Mutating an antibody Fv against a GspH domain protein

The target was a general secretion pathway GspH domain-containing protein from Planctobacterium marinum. The site lay on the strands and loops near the C-terminal end of the sequence used.

Target sequence: MELNEERKLRGATEGAYFFLQQAKSEAITQATDITVDLVQGDSWCLGINDSGSCSCNISSSCTVNGIEMVFNYEDYPEVSMSDLTFGDSDQTSFDGVRGIASGNSGSFILSNSDTEAKVLLSNMGRARICVVSGSLGNYPSC

Starting design: VH: EVQLVESGGGLVQPGGSLRLSCAASGFTSLNSEMHWVRQAPGKGLEWVGLIIPYNGETIYDPKFQDRATISADNSKNTAYLQMNSLRAEDTAVYYCARNYDFSLRYWGQGTLVTVSS VL: DIQMTQSPSSLSASVGDRVTITCRASRDEEDIWNWYQQKPGKAPKVLIYYDDFRLEGVPSRFSGSGSGTDYTLTISSLQPEDFATYYCLQRNSQRATFGQGTKVEIK

Predicted starting complex, target first:
């Protein structure tokens, strides 16, 4: 039997990381700029949009080829997001040529009662996970 | 507040050894990396190696692999650098530094080791 | 075997000038880049971490940028307190390597 809370935080953290990688891949594959919107708190989300800005907490606002692309708190009820630091508007983007996160590096923390994990994204479009407090698999300490 | 204090510097004869200590306080994470960095007088920074105190894992710059040993005593929140077979070019200020967010965020003030005959 | 070169080794500039310092690695292994400032008699301090993140309290005139194997620290408007030596650090899970340093003199 494995710890359910550790699995949920790991799933949320890795899921958010892979969602950012998917946004980068979509930008390169479709040769178009891809916007990522983020909302923190207990009802957190990330949303991907291929036609400019969107709001990931508004239904059907974040879409790629007309299909909603959102990753959110609903499968992770004990996980919250905090310390969101992307640009002026809690958004970042990946350009359609190299998948560079133009203009906005940033980070956020996903946490449960025991553990805080940080996801960082540089302006080069490179994301990594580190652990602020507690432990999460084999990820390094921040 | 995080503080790092190096000690154990001083005058050493060629062929001798050094054993430096880096006492850490004010930091709650026990699994962050502790690094050793040195700087010869008038020269640049040179990375020696690191330890991850919670599991004892060490990594060294190949230049020092044969002569250096980094260790930790978690009950004292202290890391150590042992170097053997010292030469004049090992004369340097030795710093310890603690990682945060993939950077050497916290530094001690350094301890000078002089290797002179 | 990764070679790293920091340039220039020194420079002189006037207050208000734009200063650019570059580090280059021989190949791209998705390494992490930091920039450190060191004043005489002091330990280094980090200015820029994880490619382009600016540490809290570091003035906005400092910025980091890069592409592939080339990374740059820019000081957009040099101030008298920016007299120092600057070092890049490239690292991953297996190693860390400092650049050779750039001494910035204000004239």
């Amino acid at each position: 039997m494995e710890l359910n809370e550790e699995r949920k935080l790991r799933g949320a953290t890795e899921g958010a990381y892979f969602f950012l990688q998917q946004a980068k891949s979509e930008a390169i594959t479709q040769a178009t700029d891809i916007t990522v919107d983020l909302v923190q708190g207990d009802s957190w989300c990330l949303g991907i949009n291929d036609s400019g800005s969107c709001s990931c907490n508004i239904s059907s606002s974040c879409t790629v080829n007309g299909i909603e692309m959102v990753f959110n708190y609903e499968d992770y009820p004990e996980v919250s997001m905090s310390d969101l630091t992307f640009g002026d508007s809690d958004q970042t983007s990946f350009d359609g040529v190299r998948g560079i996160a133009s203009g906005n590096s940033g980070s956020f923390i996903l946490s449960n009662s025991d553990t805080e994990a940080k996801v960082l994204l540089s302006n080069m479009g490179r994301a990594r996970i580190c652990v602020v407090s507690g432990s999460l698999g084999n990820y390094p300490s921040c | 507040e995080v503080q790092l204090v190096e000690s154990g510097g001083g005058l050493v004869q060629p062929g001798g050894s050094l054993r430096l200590s880096c006492a850490a306080s004010g930091f709650t994470s026990l699994n962050s990396e502790m690094h050793w960095v040195r700087q010869a007088p008038g020269k640049g920074l040179e990375w020696v190696g690191l330890i991850i105190p919670y599991n004892g894992e060490t990594i060294y710059d190949p230049k020092f692999q044969d002569r250096a040993t980094i260790s930790a005593d978690n009950s004292k929140n202290t890391a150590y650098l042992q170097m053997n077979s010292l030469r004049a070019e090992d004369t340097a200020v030795y710093y310890c530094a603690r990682n945060y967010d993939f950077s050497l965020r916290y530094w001690g003030q350094g301890t000078l080791v002089t290797v002179s005959s | 075997d990764i070679q790293m070169t920091q340039s220039p080794s020194s420079l002189s500039a006037s207050v208000g000038d734009r200063v650019t310092i570059t580090c280059r690695a021989s190949r791209d292994e998705e390494d992490i880049w930091n920039w450190y400032q060191q004043k005489p008699g002091k330990a280094p301090k980090v200015l820029i971490y994880y490619d382009d993140f600016r540490l809290e309290g570091v003035p906005s005139r400092f910025s980091g940028s890069g592409s592939g194997t080339d990374y740059t620290l820019t000081i957009s408007s040099l101030q008298p307190e920016d007299f120092a030596t600057y070092y890049c650090l490239q690292r991953n899970s297996q190693r860390a390597t400092f650049g050779q340093g750039t001494k910035v003199e204000i004239k």

All structures and outcomes here were computed predictions, untested by experiment. Numbering is sequential along each chain; binder residues carry VH or VL, and unlabelled residues are the target's.

The site combined positive charges at Lys118, Arg126 and Arg128 with nonpolar surface at Leu120, Cys130 and Pro140. At the start, VL CDR2 lay across Leu120 to Arg128, and VH CDR3 met the terminal Cys142.

In step 1, predicted affinity following VH N99L, VL D51G and VL F53I turned out far lower. VL Asp51 had formed a salt bridge with Arg126, VH Asn99 had hydrogen-bonded to the Cys142 backbone, and VL Phe53 had covered Leu120. Glycine and leucine cannot supply those polar side-chain contacts, but no reliable pose emerged to show which loss mattered.

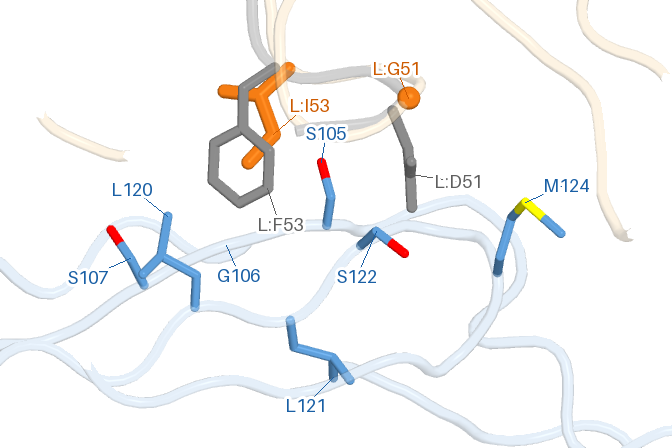
VL F53I and D51G overlaid on the earlier pose near Leu120, Ser122 and Met124, with old side chains gray, new ones orange and target residues blue. Each close-up shows one of several predicted models, with close polar atoms joined by dashes; the description keeps to bonds found in a majority of the models.

In step 2, with VH S32N, VL Y50W and VL F53Y, modelled binding went down sharply. VL Tyr50 had rested against Leu120 to Ser122 while hydrogen-bonding to the backbone of Arg126 and Arg128. Tryptophan is bulkier and has no hydroxyl, so it may have fitted poorly, although the new contacts could not be resolved.

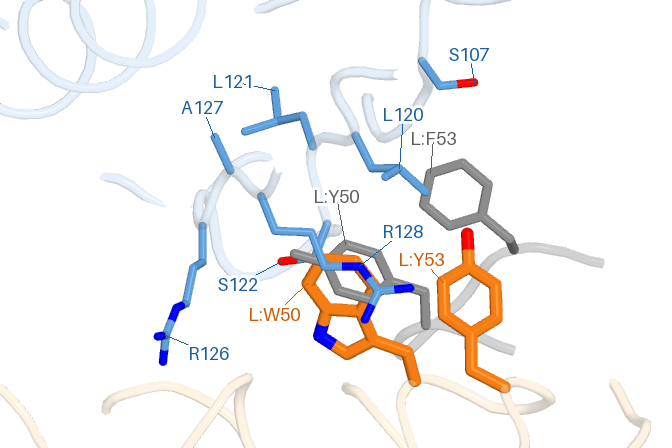
VL Y50W and F53Y near Leu120, Arg126 and Arg128.

The computed verdict on step 3, VL W33Y, Y50Q and D52L, was much worsened binding. The complex had no dependable arrangement. Glutamine removed the VL Tyr50 ring, and leucine could not reproduce the hydrogen bonds from VL Asp52 to Ser105 and Asn123; either could have hurt.

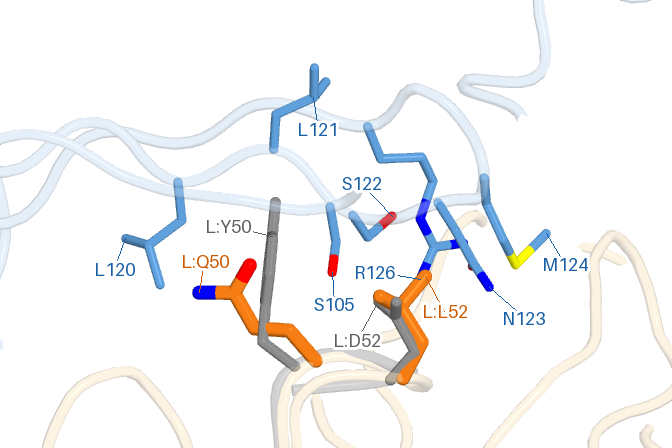
VL Y50Q and D52L on the earlier pose, near Ser105, Leu120 and Asn123.

For step 4, VH D101Y with VL D52N and F53S, the model gave severely impaired binding. VH Asp101 had paired with Lys118, and tyrosine took away that charge, while serine removed most of the packing surface of VL Phe53. The Fv could not be placed with confidence.

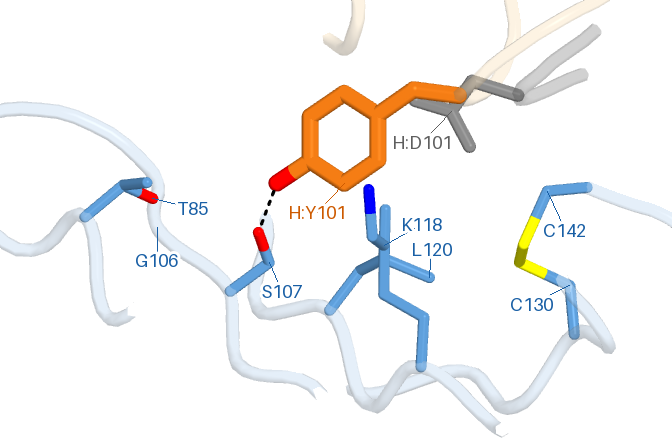
VH D101Y near Lys118, Leu120 and Cys142.

Predicted affinity after step 5, VH D101E with VL Y50D and F53Y, came out far lower. No trustworthy pose remained. Glutamate kept the charge that had faced Lys118 but lengthened its reach, and aspartate was probably a poor substitute for the VL Tyr50 ring against Leu120, despite the arginines nearby.

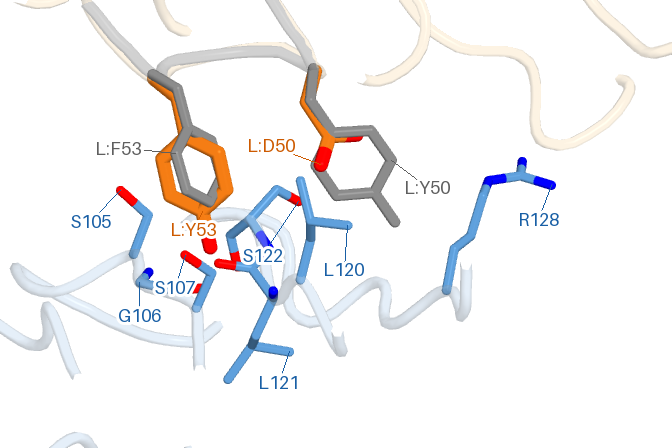
VL Y50D and F53Y on the earlier pose, near Leu120, Ser122 and Arg128.

With VH L30K, VL I32V and VL F53I in step 6, modelled binding stayed about level. VL Val32 loosened against Arg128, and VL Ile53 kept Ser105 and Ser122 but gave up Gly106, Leu120 and Leu121. VH Lys30 made no lasting contact. New hydrogen bonds from VH Ser29 and VH Asn31 to the backbone of Val132 and Gly134 may have offset the losses. The starting sequence remained the working design.

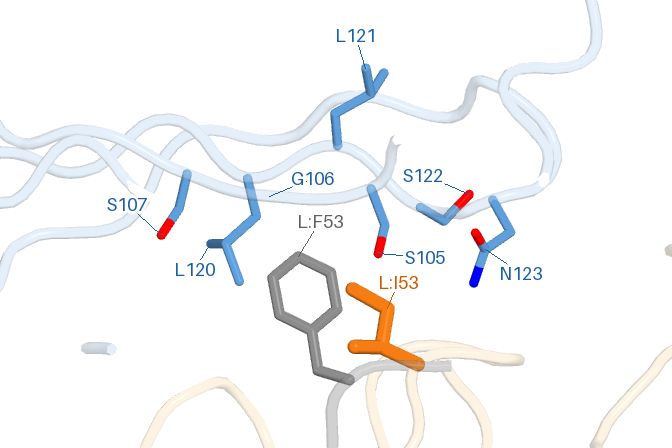
VL F53I near Ser105, Leu120 and Ser122.

For step 7, VH D101Y, VH F102D and VL D51N, the predicted verdict was much weaker binding. The mutations removed the charged partners of Lys118 and Arg126 and put a carboxylate where VH Phe102 had nestled against Arg128, Cys130 and Pro140. Burying charge there would probably be costly, though the geometry was too uncertain to tell.

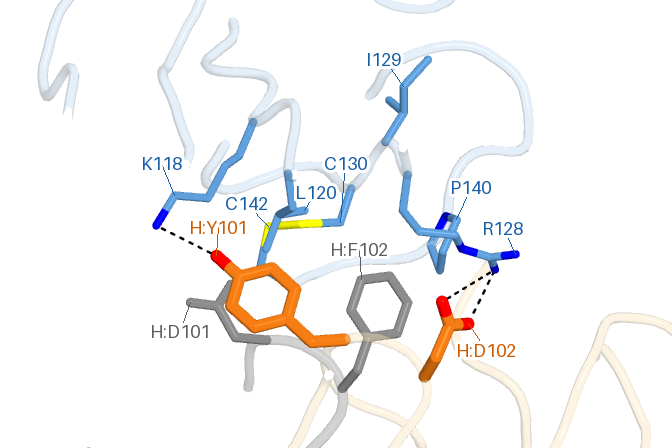
VH F102D and D101Y near Lys118, Cys130 and Pro140.

The model's output for step 8, VH S29Y, VH D101V and VL E30D, was greatly impaired binding. VH Ser29 had only grazed Ser141, and VL Glu30 had bonded to Arg128 through its own backbone. Losing the Lys118 salt bridge therefore seemed the likeliest cause, with no credible pose to confirm it.

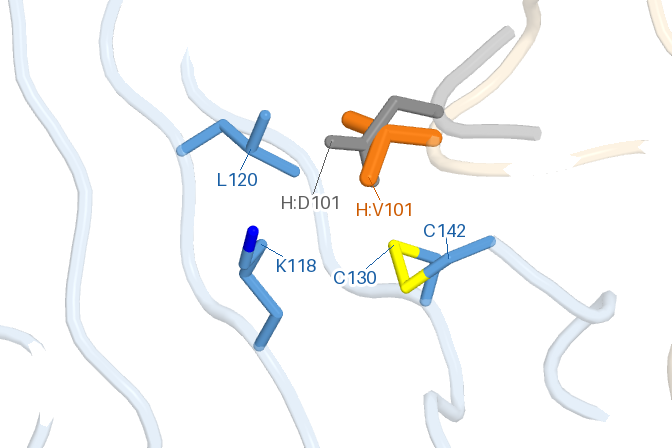
VH D101V near Lys118, Leu120 and Cys142.

In step 9, computed affinity following VH N99Q, VL I32V and VL Q94T turned out lower. In this variant VH Gln99 missed the hydrogen bond to Cys142, and the shorter VL Val32 only brushed Arg128, so both chains appeared to loosen. VL position 94 had no steady contact before or after.

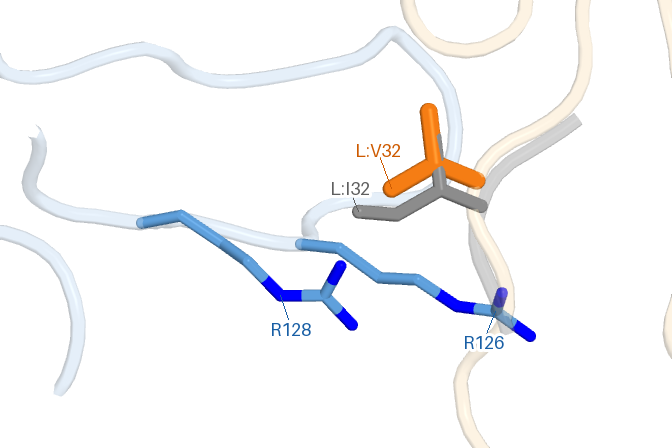
VL I32V near Arg126 and Arg128.

With VH Y100V, VH D101F and VL Y50K in step 10, predicted binding fell steeply. The rings that had lain against Cys142 and Leu120 were gone, as was the acid facing Lys118. VL Lys50 may also have been repelled by Arg126 and Arg128, but its placement was unresolved.

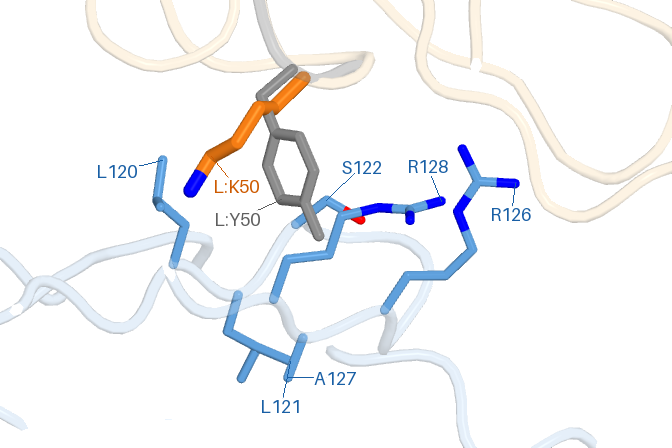
VL Y50K on the earlier pose, near Leu120, Arg126 and Arg128.

The modelled verdict on step 11, VH Y100N with VL E30V and D51W, was far poorer binding. No convincing complex formed. VL Asp51 had fitted against Ser122 and Met124 while pairing with Arg126, a space plausibly ill suited to a large neutral ring. VH Tyr100 also lost the ring that had touched Cys142.

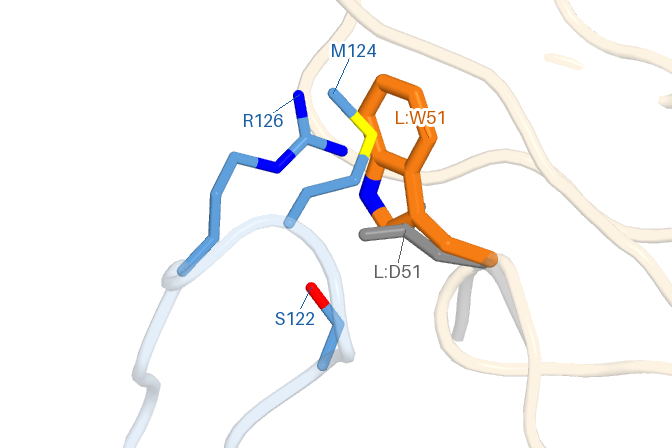
VL D51W on the earlier pose, near Ser122, Met124 and Arg126.

For step 12, VH N99Q with VL D31S and F53I, the model returned improved binding. This time VH Gln99 kept the hydrogen bond to Cys142 and also packed against it. VH Phe102 gained a backbone bond to Cys142, VH Tyr100 traded its Cys142 packing for a hydrogen bond to Lys118, and VH Asn31 reached the Gly134 backbone. VL Ser31 preserved the backbone bond to Arg126, while VL Ile53 again covered less than phenylalanine had.

The richer VH network may explain the gain, but VH N99Q and VL F53I had each appeared in poorer variants, and no single mutation could be credited. This became the working design.

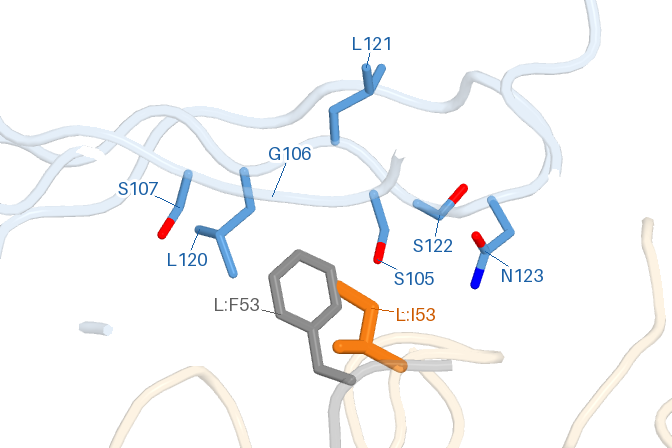
VL F53I beside Ser105, Gly106 and Ser122.

Predicted affinity after step 13, VH E33D with VL E30D and S93R, came out higher. VL Asp30 kept the backbone bond to Arg128 and added salt bridges with Arg126 and Arg128, suggesting that the shorter acid held its charge closer to both. Its presence in step 8 showed that it was no guarantee. VH Asp33 still only skimmed Ser141, VL Arg93 came lightly against Asn138, and VH Gln99 gained a bond to the Ser141 backbone. All three mutations entered the working design.

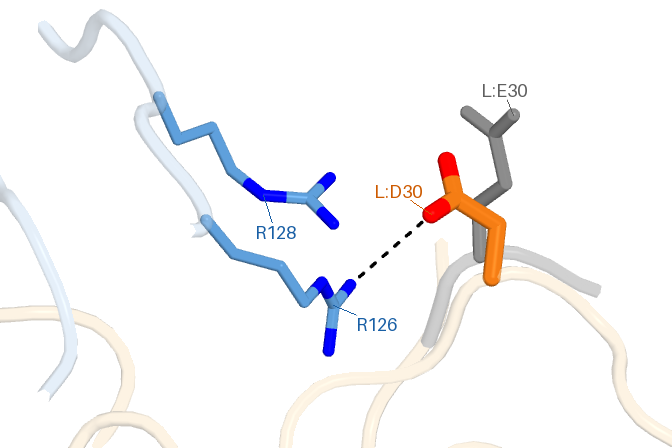
VL E30D near Arg126 and Arg128.

With VH N31Q, VH Y54K and VL I53N in step 14, modelled binding went down. VH Gln31 retained its hydrogen bonds but no longer packed against Val132 and Ser133, and polar VL Asn53 loosened from Ser105 and Ser122. A new bond from VH Lys54 to the Gly134 backbone apparently did not compensate.

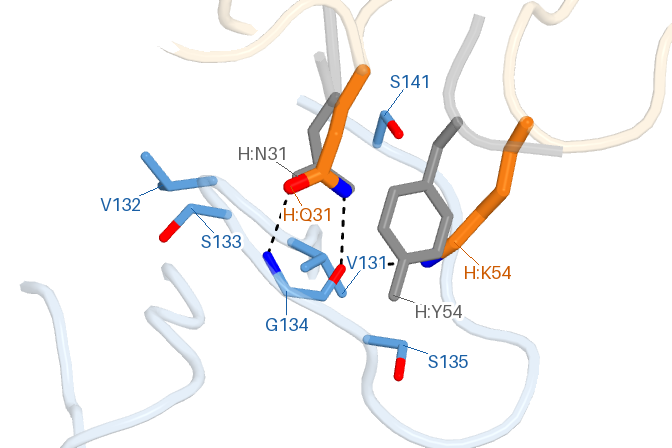
VH N31Q and Y54K near Val132, Ser133 and Gly134.

The computed verdict on step 15, VH N31V with VL Y50E and D52Q, was much worsened binding. The mutations removed the VH Asn31 amide that bonded to Gly134, replaced the VL Tyr50 ring, and lengthened VL Asp52, which had been hydrogen-bonded to Asn123 and Met124. Without a reliable pose, their effects could not be separated.

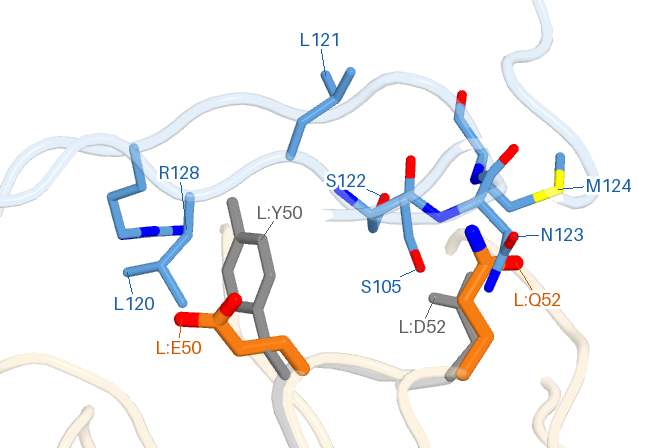
VL Y50E and D52Q on the earlier pose, near Leu120, Asn123 and Met124.

For step 16, VH Y54S, VH D101N and VL I32V, the model gave impaired binding. VH Asn101 held on to Leu120 and Cys142 but reduced the Lys118 salt bridge to a hydrogen bond, suggesting that charge mattered beyond shape. However, VL Val32 also slackened against Arg128, and VH Ser54 lost a faint contact with Gly134.

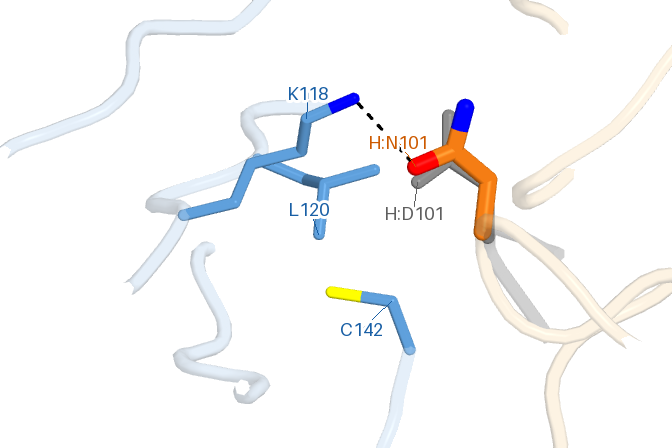
VH D101N near Lys118, Leu120 and Cys142.

In step 17, predicted affinity following VH Y100F, VL D30N and VL S31P turned out lower. VH Phe100 lacked the hydroxyl for bonding to Lys118, and neutral VL Asn30 offered Arg126 and Arg128 hydrogen bonds in place of salt bridges. VL Pro31 lost the backbone bond to Arg126, consistent with proline having no amide hydrogen.

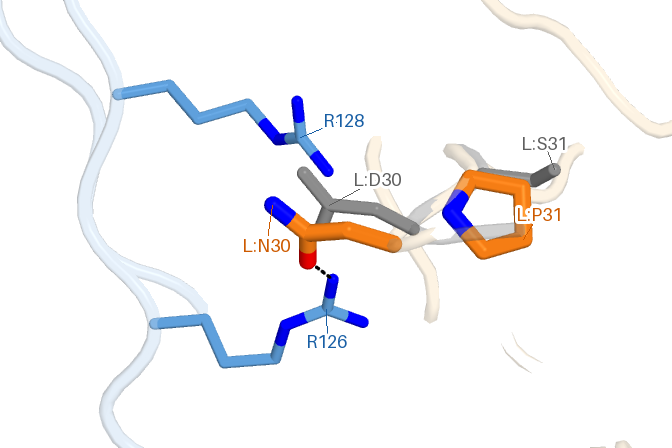
VL D30N and S31P near Arg126 and Arg128.

The best design was the one from step 13, carrying VH E33D and N99Q with VL E30D, D31S, F53I and S93R. It was predicted to bind far better than the start, with moderate confidence in its interface.

Final design: VH: EVQLVESGGGLVQPGGSLRLSCAASGFTSLNSDMHWVRQAPGKGLEWVGLIIPYNGETIYDPKFQDRATISADNSKNTAYLQMNSLRAEDTAVYYCARQYDFSLRYWGQGTLVTVSS VL: DIQMTQSPSSLSASVGDRVTITCRASRDEDSIWNWYQQKPGKAPKVLIYYDDIRLEGVPSRFSGSGSGTDYTLTISSLQPEDFATYYCLQRNRQRATFGQGTKVEIK

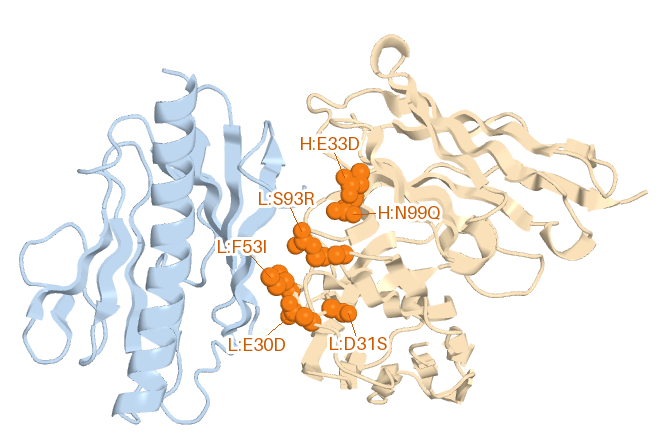
The final complex, with the target pale blue, the binder pale orange and side chains that differ from the start as orange spheres.

Overall, the predictions favored short acids facing the target's positive charges: VH Asp101 at Lys118, VL Asp51 at Arg126, and VL Asp30 at Arg126 and Arg128. They favored aromatic rings at VL Tyr50 and VH Phe102 over Leu120 and Arg128, supported by VL Ile32. Around this core, the preferred side chains were hydrogen bonders: VL Asp52 at Asn123, VH Asn31 at Gly134, VH Gln99 at Ser141 and Cys142, and VH Tyr100 at Lys118. VL position 53 accepted either hydrophobic phenylalanine or isoleucine.

The changes to avoid, by the same predictions, were replacing VL Tyr50, neutralizing those aspartates, shortening VL Ile32 and putting proline at VL position 31. Because mutations always came in groups, each of these preferences remained an inference.